Tuning a nanobody against a peptidylprolyl isomerase

The target, a peptidylprolyl isomerase: MKLTYILLICAFVAASAASDPKVKIGIKKRVENCTRKAKGGDLVHVHYRGALQDGTEFDSSYSRGTPFSFTLGARQVIKGWDQGILGMCEGEQRKLTIPPELGYGASGAGGGKIPPNAVLVFDTELVKIEPRSGSEEL

The starting nanobody: QVQLQESGGGLVQPGGSLRLSCAASGSDFSQYWFGWYRQVPGKERELVATITSSGDTDFADSARGRFTISRGNAKNTVYLQMNNLKPEDTAVYYCWSENPLRPGSETWGQGTQVTVSS

Predicted structure:
Amino acid sequence: MKLTYILLICAFVAASAASDPKVKIGIKKRVENCTRKAKGGDLVHVHYRGALQDGTEFDSSYSRGTPFSFTLGARQVIKGWDQGILGMCEGEQRKLTIPPELGYGASGAGGGKIPPNAVLVFDTELVKIEPRSGSEEL
Amino acid sequence: QVQLQESGGGLVQPGGSLRLSCAASGSDFSQYWFGWYRQVPGKERELVATITSSGDTDFADSARGRFTISRGNAKNTVYLQMNNLKPEDTAVYYCWSENPLRPGSETWGQGTQVTVSS
Repeated sequence: MKLTYILLICAFVAASAASDPKVKIGIKKRVENCTRKAKGGDLVHVHYRGALQDGTEFDSSYSRGTPFSFTLGARQVIKGWDQGILGMCEGEQRKLTIPPELGYGASGAGGGKIPPNAVLVFDTELVKIEPRSGSEEL
Repeated sequence: QVQLQESGGGLVQPGGSLRLSCAASGSDFSQYWFGWYRQVPGKERELVATITSSGDTDFADSARGRFTISRGNAKNTVYLQMNNLKPEDTAVYYCWSENPLRPGSETWGQGTQVTVSS
């Protein structure tokens, strides 16, 4: 028994451990006098450049001229962004290396522009934090 | 969520041209990627062309050189210009959209029939 139970628990734990990949975060530009860090529930505005691991760019907010906005920690974006933007200061820039499990996984996206099992690399710049205390969060 | 409505399909002779339009509503058009897929009865949908939010385009081999895709952000509309049409291009053409940062944002139009027949 105990071995069989251990195998089942190990399978659960192994699956859970395998399902806990992390975003690799590189700080490109620090902010010295940061008074507020982005936290769950904030409305954040982010400039970004997204590329595949080989450097092929697939998207950029800079070419649009407008930052991308979302509620942090609300699963409105890929998991790697919710993890990687958390704790940024306004004006901070990060390089996010996102494993497929925190991106688009085996399915890919964009009609093949993001292939299956792609590692995603984003250059991000936190432009603005709008703290949220409203009732709009459901 | 984006709602998509195609138009511009019809009957055309081989070598002719058609311009398909896809009107998008209910969302921030500028942040979405768009594309066209087509489907022949009994076969899976196949990609024809894509255009990113930054305007970068890509094409299936069967369409490259004959089709162009563009987006009119002021009109929230995506266009597929199809030139030198062949009988093999006969299919239902579907507009498609996705926001590359938002899971579950993929959506499809209802489709428009293109028939290339002599």

The site combines the target's aromatic Tyr48, Phe68, Trp81, Tyr104 and Phe122 with nearby Val77 and Ile78, a stretch from Glu57 to Arg64, and a loop from Ala109 to Ile114. The nanobody's CDR3 lies against the aromatic group, while CDR1 and CDR2 mostly meet the other two segments. Numbering is sequential along each chain, with no antibody scheme.

All structures and binding effects here are computed, and none has been tested experimentally. Each round makes swaps in the template, the best design so far. Swapped residues are always the binder's, and the residues they touch are the target's.

The first round is Ser54Leu in CDR2, where serine only grazes Asp59, Ser60 and Ser63. The predicted binding call is a gain, and this becomes the template. Leucine lies along Glu57, Phe58, Asp59 and Ser60, probably covering surface that serine is too small to reach.

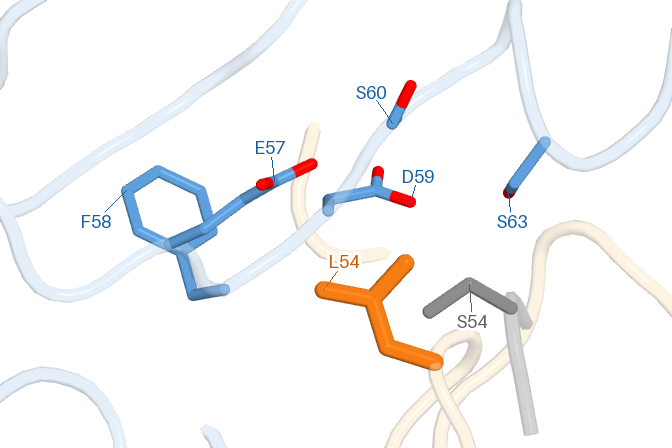
Ser54Leu beside target Glu57, Phe58, Asp59, Ser60 and Ser63, with the old side chain gray, the new one orange and target residues blue. These views use one predicted model apiece and draw its polar contacts as dashes; some don't hold up in repeat predictions, and the text doesn't count them.

Next comes Thr52Asn/Pro100Tyr/Leu101Phe. Thr52 rests on Lys113, and Pro100 touches Asp59 and hydrogen-bonds through its backbone to Tyr104. Leu101 sits among Tyr48, Phe68, Trp81 and Phe122. The modeled verdict is a severely impaired binder, so the template stays. No reliable bound arrangement emerges. Two added rings may crowd the pocket, but no single swap can be blamed.

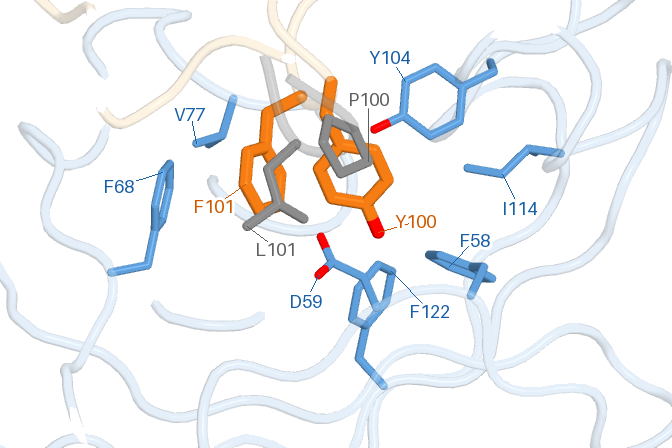
Leu101Phe and Pro100Tyr with target Asp59, Phe68, Tyr104 and Phe122.

Round three is Ser53Thr/Trp96Leu. Ser53 in CDR2 hydrogen-bonds to Asp59, and Trp96 in CDR3 leans on Gly110. The expected effect on affinity is beneficial, and both swaps carry forward. Threonine keeps the bond and adds packing against Asp59, while Leu96 has no lasting contact. Threonine's extra methyl is a plausible help, though it is not tested alone.

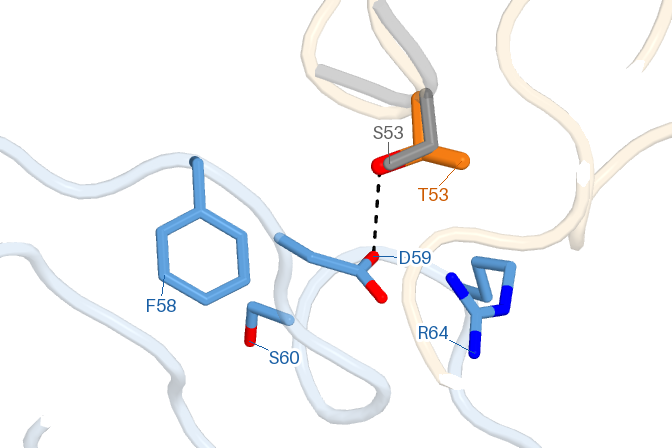
Ser53Thr with target Phe58, Asp59, Ser60 and Arg64.

Leu54Phe/Asp58Glu changes two CDR2 residues. Leu54 covers Glu57 through Ser60, and the binder's Asp58 just brushes Lys113. The computed call is a large loss, leaving the template unchanged. Phe54 covers similar ground, trading Ser60 for Ser63, and Glu58 forms a salt bridge with Lys113. These contacts do not explain the drop.

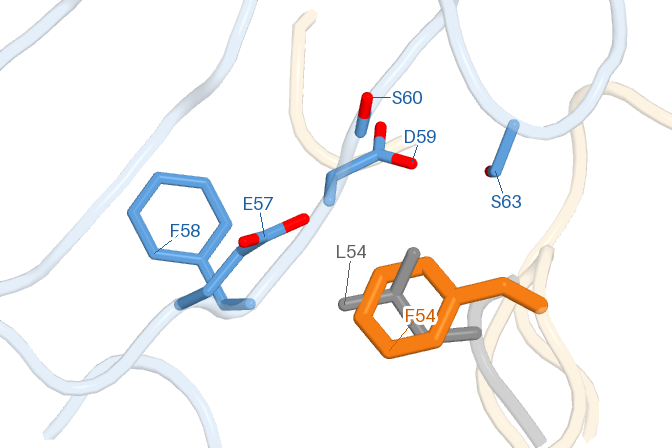
Leu54Phe with target Glu57, Phe58, Asp59, Ser60 and Ser63.

Gln31Phe/Trp33Met moves to CDR1. Gln31 touches Arg64 and Phe68. Trp33 hydrogen-bonds to Phe58's backbone and spans Phe58, Ala109, Gly110, Lys113 and Ile114. The verdict is a predicted binder far weaker than the template, and both swaps are dropped. Phe31 keeps the same partners, but Met33 reaches only Gly110. A flexible chain may be a poor substitute for a flat ring here.

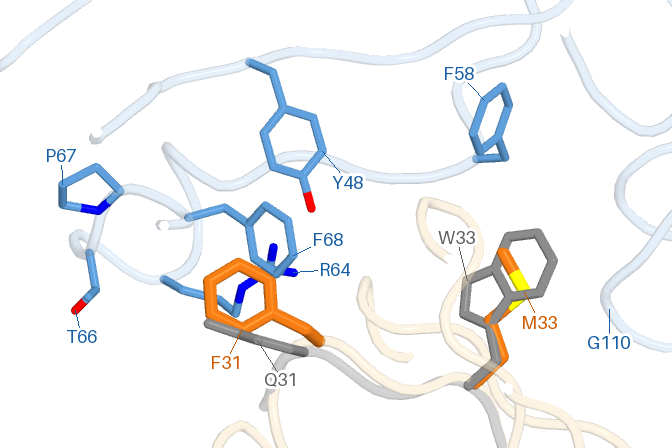
Trp33Met and Gln31Phe with target Phe58, Arg64, Phe68 and Gly110.

Round six tries Leu101Ser/Pro103Thr in CDR3. Leu101 fills the aromatic pocket and shares a backbone hydrogen bond with Ile78, while Pro103 lies against Val77, Ile78 and Tyr104. The modeled effect on affinity is strongly detrimental, and the template holds. Ser101 hydrogen-bonds to Tyr48 and touches Phe68, but loses Trp81, Phe122 and the Ile78 bond. Thr103 gains bonds to the backbones of Arg75 and Gln76. New polar contacts probably cannot repay a half-empty hydrophobic pocket.

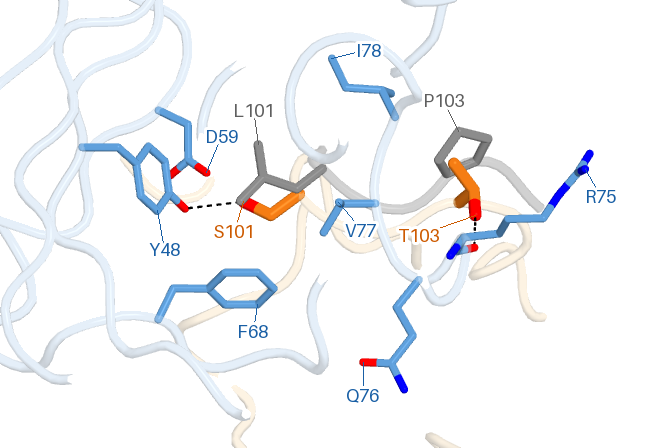
Leu101Ser and Pro103Thr with target Tyr48, Phe68, Arg75, Gln76, Val77 and Ile78.

Then comes Trp33Phe/Asn99His. Trp33 bridges Phe58 and the Gly110 loop, and Asn99 in CDR3 makes a backbone hydrogen bond to Tyr104. The predicted call is a gain, and the pair joins the template. Phe33 retains only Phe58 and Gly110, while His99 keeps its bond and settles against Phe68. Ring packing at 99 may help, and a smaller aromatic seems sufficient at 33.

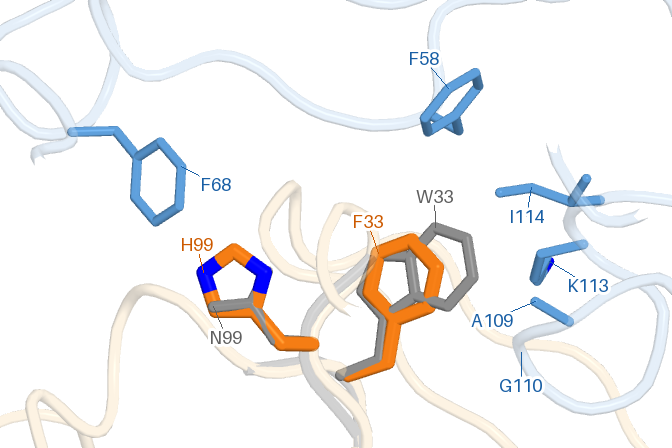
Trp33Phe and Asn99His with target Phe58, Phe68, Gly110 and Lys113.

Round eight is Ser30Arg/Glu98Trp/Pro103Val. Ser30 in CDR1 touches Arg64, Glu98 in CDR3 touches Ala109 and bonds to Gly110's backbone, and Pro103 still meets Val77, Ile78 and Tyr104. The computed verdict is an impaired binder, so nothing is kept. Arg30 lies against Arg64, Trp98 touches only Gly110, and Val103 contacts Gln76 and Val77. Adjacent positive charges or the lost Glu98 bond could be responsible.

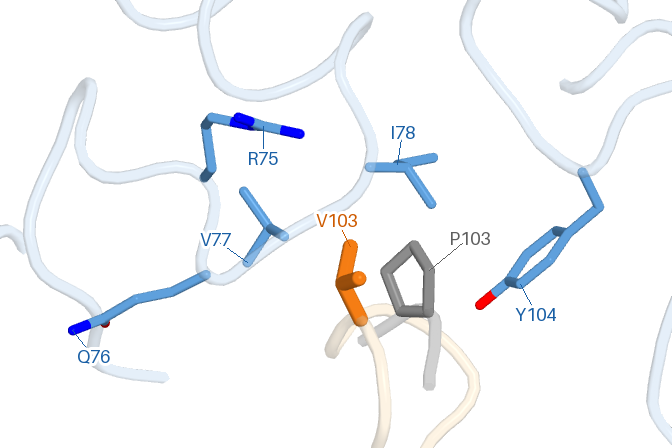
Pro103Val with target Arg75, Gln76, Val77, Ile78 and Tyr104.

Glu98Trp/Arg102Ile follows. Glu98 holds the Gly110 loop, while Arg102 lies on Phe68 and hydrogen-bonds to the backbones of Ser69 and Gln76. The expected effect on affinity is heavily detrimental, and the template stands. Trp98 now spreads over Ala109, Gly110, Lys113 and Ile114. Ile102 keeps Phe68, but its hydrocarbon side chain cannot make arginine's bonds, which may be the cost.

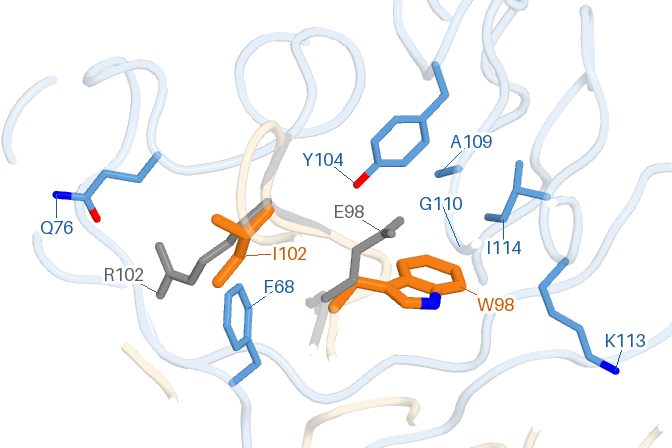
Arg102Ile and Glu98Trp with target Phe68, Gln76, Ala109, Gly110, Lys113 and Ile114.

Ser30Tyr/Thr52Met/Arg102Tyr touches every CDR. Ser30 meets Arg64, Thr52 meets Lys113, and Arg102 engages Phe68, Ser69 and Gln76. The modeled call is a large loss, and the swaps are discarded. The model finds no convincing way to seat this binder, so there are no contacts to explain why.

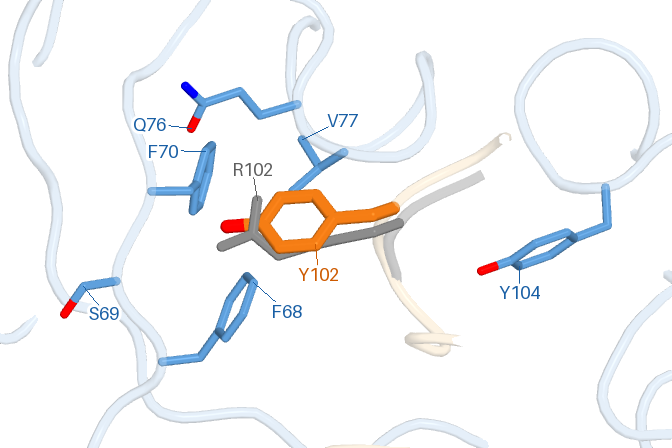
Arg102Tyr with target Phe68, Ser69, Gln76 and Val77.

Round eleven takes Pro103Val alone, replacing the ring that touches Val77, Ile78 and Tyr104. The predicted verdict is a roughly equivalent binder, and the template keeps proline. Valine packs against Gln76 and Val77 and, having the backbone NH that proline lacks, can hydrogen-bond to Gln76. Arg102 loses its own bond to Gln76, so the changes may cancel.

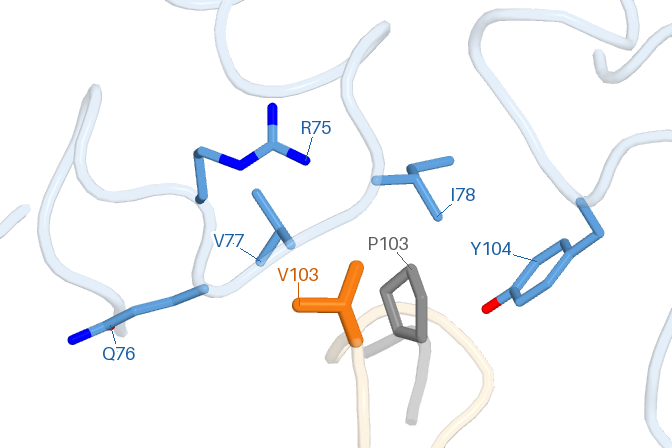
Pro103Val with target Gln76, Val77, Ile78 and Tyr104.

Next is Gln31Met/Asp56Tyr. Gln31 rests against Arg64, and Asp56 in CDR2 skims Glu57 and Lys113. The computed effect on affinity is sharply detrimental, so the template is retained. Met31 adds contact with Phe68, and Tyr56 remains as peripheral as the aspartate. The contacts offer no clear reason for the loss.

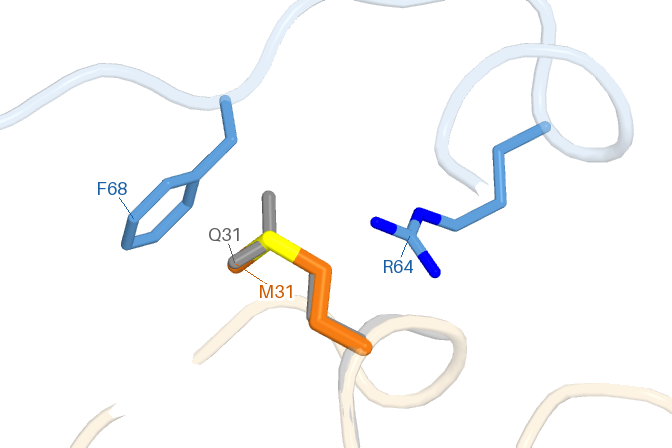
Gln31Met with target Arg64 and Phe68.

Round thirteen combines Leu96Trp/Glu98Trp/Pro103Val. Leu96 has no stable partner, Glu98 meets Ala109 and Gly110, and Pro103 meets Val77, Ile78 and Tyr104. The predicted call is a gain, and all three enter the template. Trp96 lies on Gly110 and Gly111, Trp98 covers Tyr104, Ala109, Gly110 and Ile114, and Val103 again bonds to Gln76. Glycines expose flat backbone that suits broad rings. Since Val103 alone is neutral and Trp98 appears in losing designs beside Leu96, the tryptophans may work as a pair.

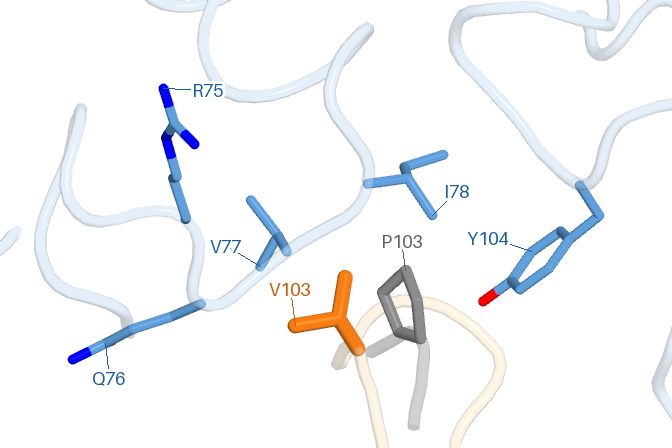
Pro103Val with target Arg75, Gln76, Val77, Ile78 and Tyr104.

Thr52Asn/Trp96Phe/Arg102Tyr comes next. Thr52 touches Lys113, Trp96 covers Gly110 and Gly111, and Arg102 lies on Phe68 while bonding to Ser69. The modeled verdict is an impaired binder, and the template is unchanged. Asn52 trades Lys113 for a bond to Phe58's backbone, and Phe96 loses Gly111. Tyr102 keeps arginine's contacts and adds Val77. Thinner coverage of the glycine loop and Lys113 is one possible cause.

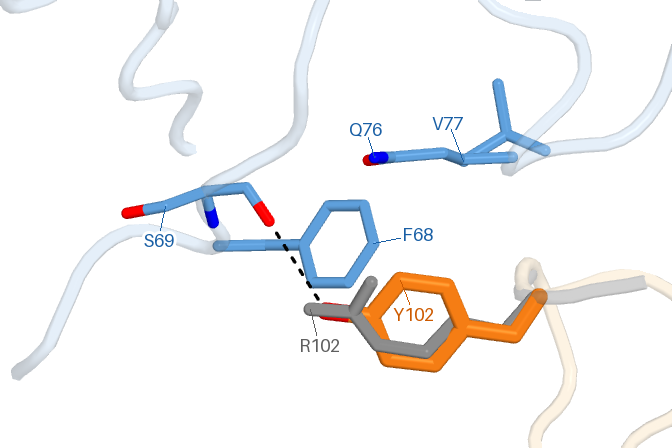
Arg102Tyr with target Phe68, Ser69, Gln76 and Val77.

Round fifteen is Thr53Leu/Leu101Val/Arg102Phe. Thr53 bonds to Asp59, Leu101 occupies the pocket, and Arg102 bonds to Ser69. The expected effect on affinity is severely detrimental, and none is adopted. Leu53 shifts to Arg64 and Phe102 touches Phe68 and Gln76, with both hydrogen bonds gone. Val101 still reaches the pocket's aromatic residues, so the missing bonds may matter, though the shorter side chain could also fit less snugly.

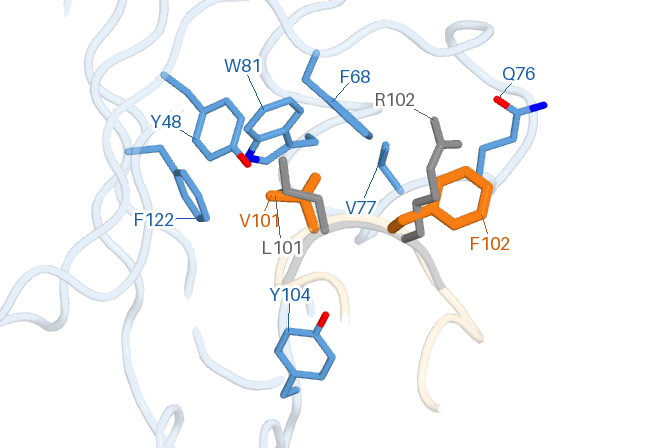
Leu101Val and Arg102Phe with target Tyr48, Phe68, Gln76, Trp81 and Phe122.

Then comes Asp58Leu/Val103Ile. In this template the binder's Asp58 forms a salt bridge with Lys113, and Val103 engages Gln76 and Val77. The computed call is essentially no change, so the template stays. Leu58 gives up the bridge and touches Gly112, while Ile103 keeps valine's contacts and adds Ile78. The bridge seems dispensable, or the new packing offsets its loss.

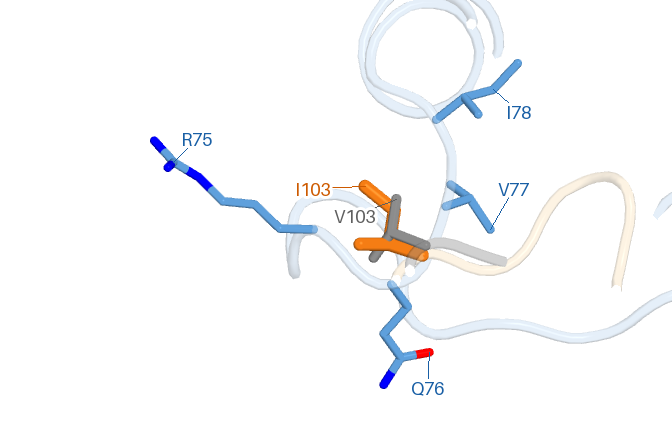
Val103Ile with target Arg75, Gln76, Val77 and Ile78.

Round seventeen tries Gln31Met/Leu54Thr/Trp98Glu. Gln31 touches Arg64, Leu54 lies along Glu57, Phe58 and Asp59, and Trp98 spans Tyr104 and the Gly110 loop. The predicted verdict is a greatly impaired binder, and the swaps are set aside. Met31 again reaches Phe68, but Thr54 keeps only Asp59 and Glu98 only a bond to Gly110. Shrinking both hydrophobic patches probably hurts, though Met31 may contribute.

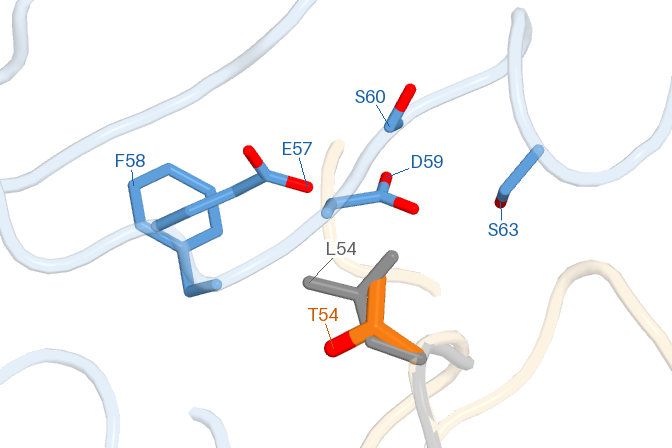
Leu54Thr with target Glu57, Phe58, Asp59, Ser60 and Ser63.

The best design overall is the one from round thirteen. It carries Trp33Phe/Ser53Thr/Ser54Leu/Glu98Trp/Asn99His/Pro103Val, with the original Trp96 restored. It has a confidently modeled interface and is predicted to bind far better than the start.

Its sequence is: QVQLQESGGGLVQPGGSLRLSCAASGSDFSQYFFGWYRQVPGKERELVATITTLGDTDFADSARGRFTISRGNAKNTVYLQMNNLKPEDTAVYYCWSWHPLRVGSETWGQGTQVTVSS

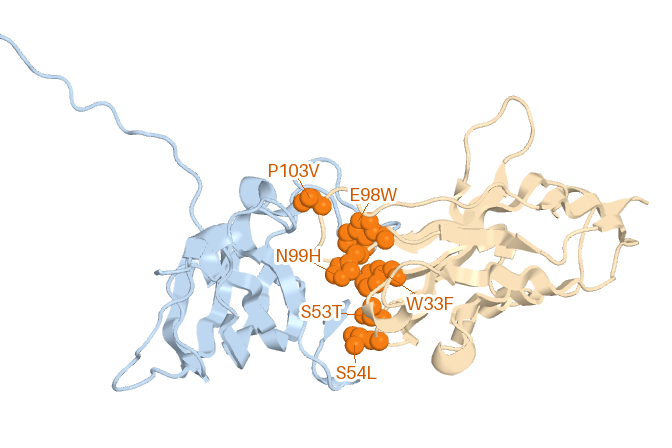
The final complex, with the target pale blue, the binder pale orange and side chains that differ from the start as orange spheres.

For this target, the predictions favor a leucine at binder position 101 in the aromatic pocket, flanked by Pro100 and by Arg102 bonding to Ser69. They favor rings at 33 against the target's Phe58, at 99 against Phe68, and at 96 and 98, where paired tryptophans cover the glycine loop. CDR2 does best with a small hydroxyl side chain at 53 for Asp59 and with leucine at 54, the only swap predicted to help when tested alone. Position 103 accepts proline, valine or isoleucine, and the salt bridge from binder position 58 looks optional.

The predictions argue against a polar or resized residue at 101, a purely hydrophobic one at 53 or 102, and methionine at 33. Designs that replace Ser30, Gln31 or Thr52 also fare worse. All these warnings come from combined swaps, so the blame on any one position remains uncertain.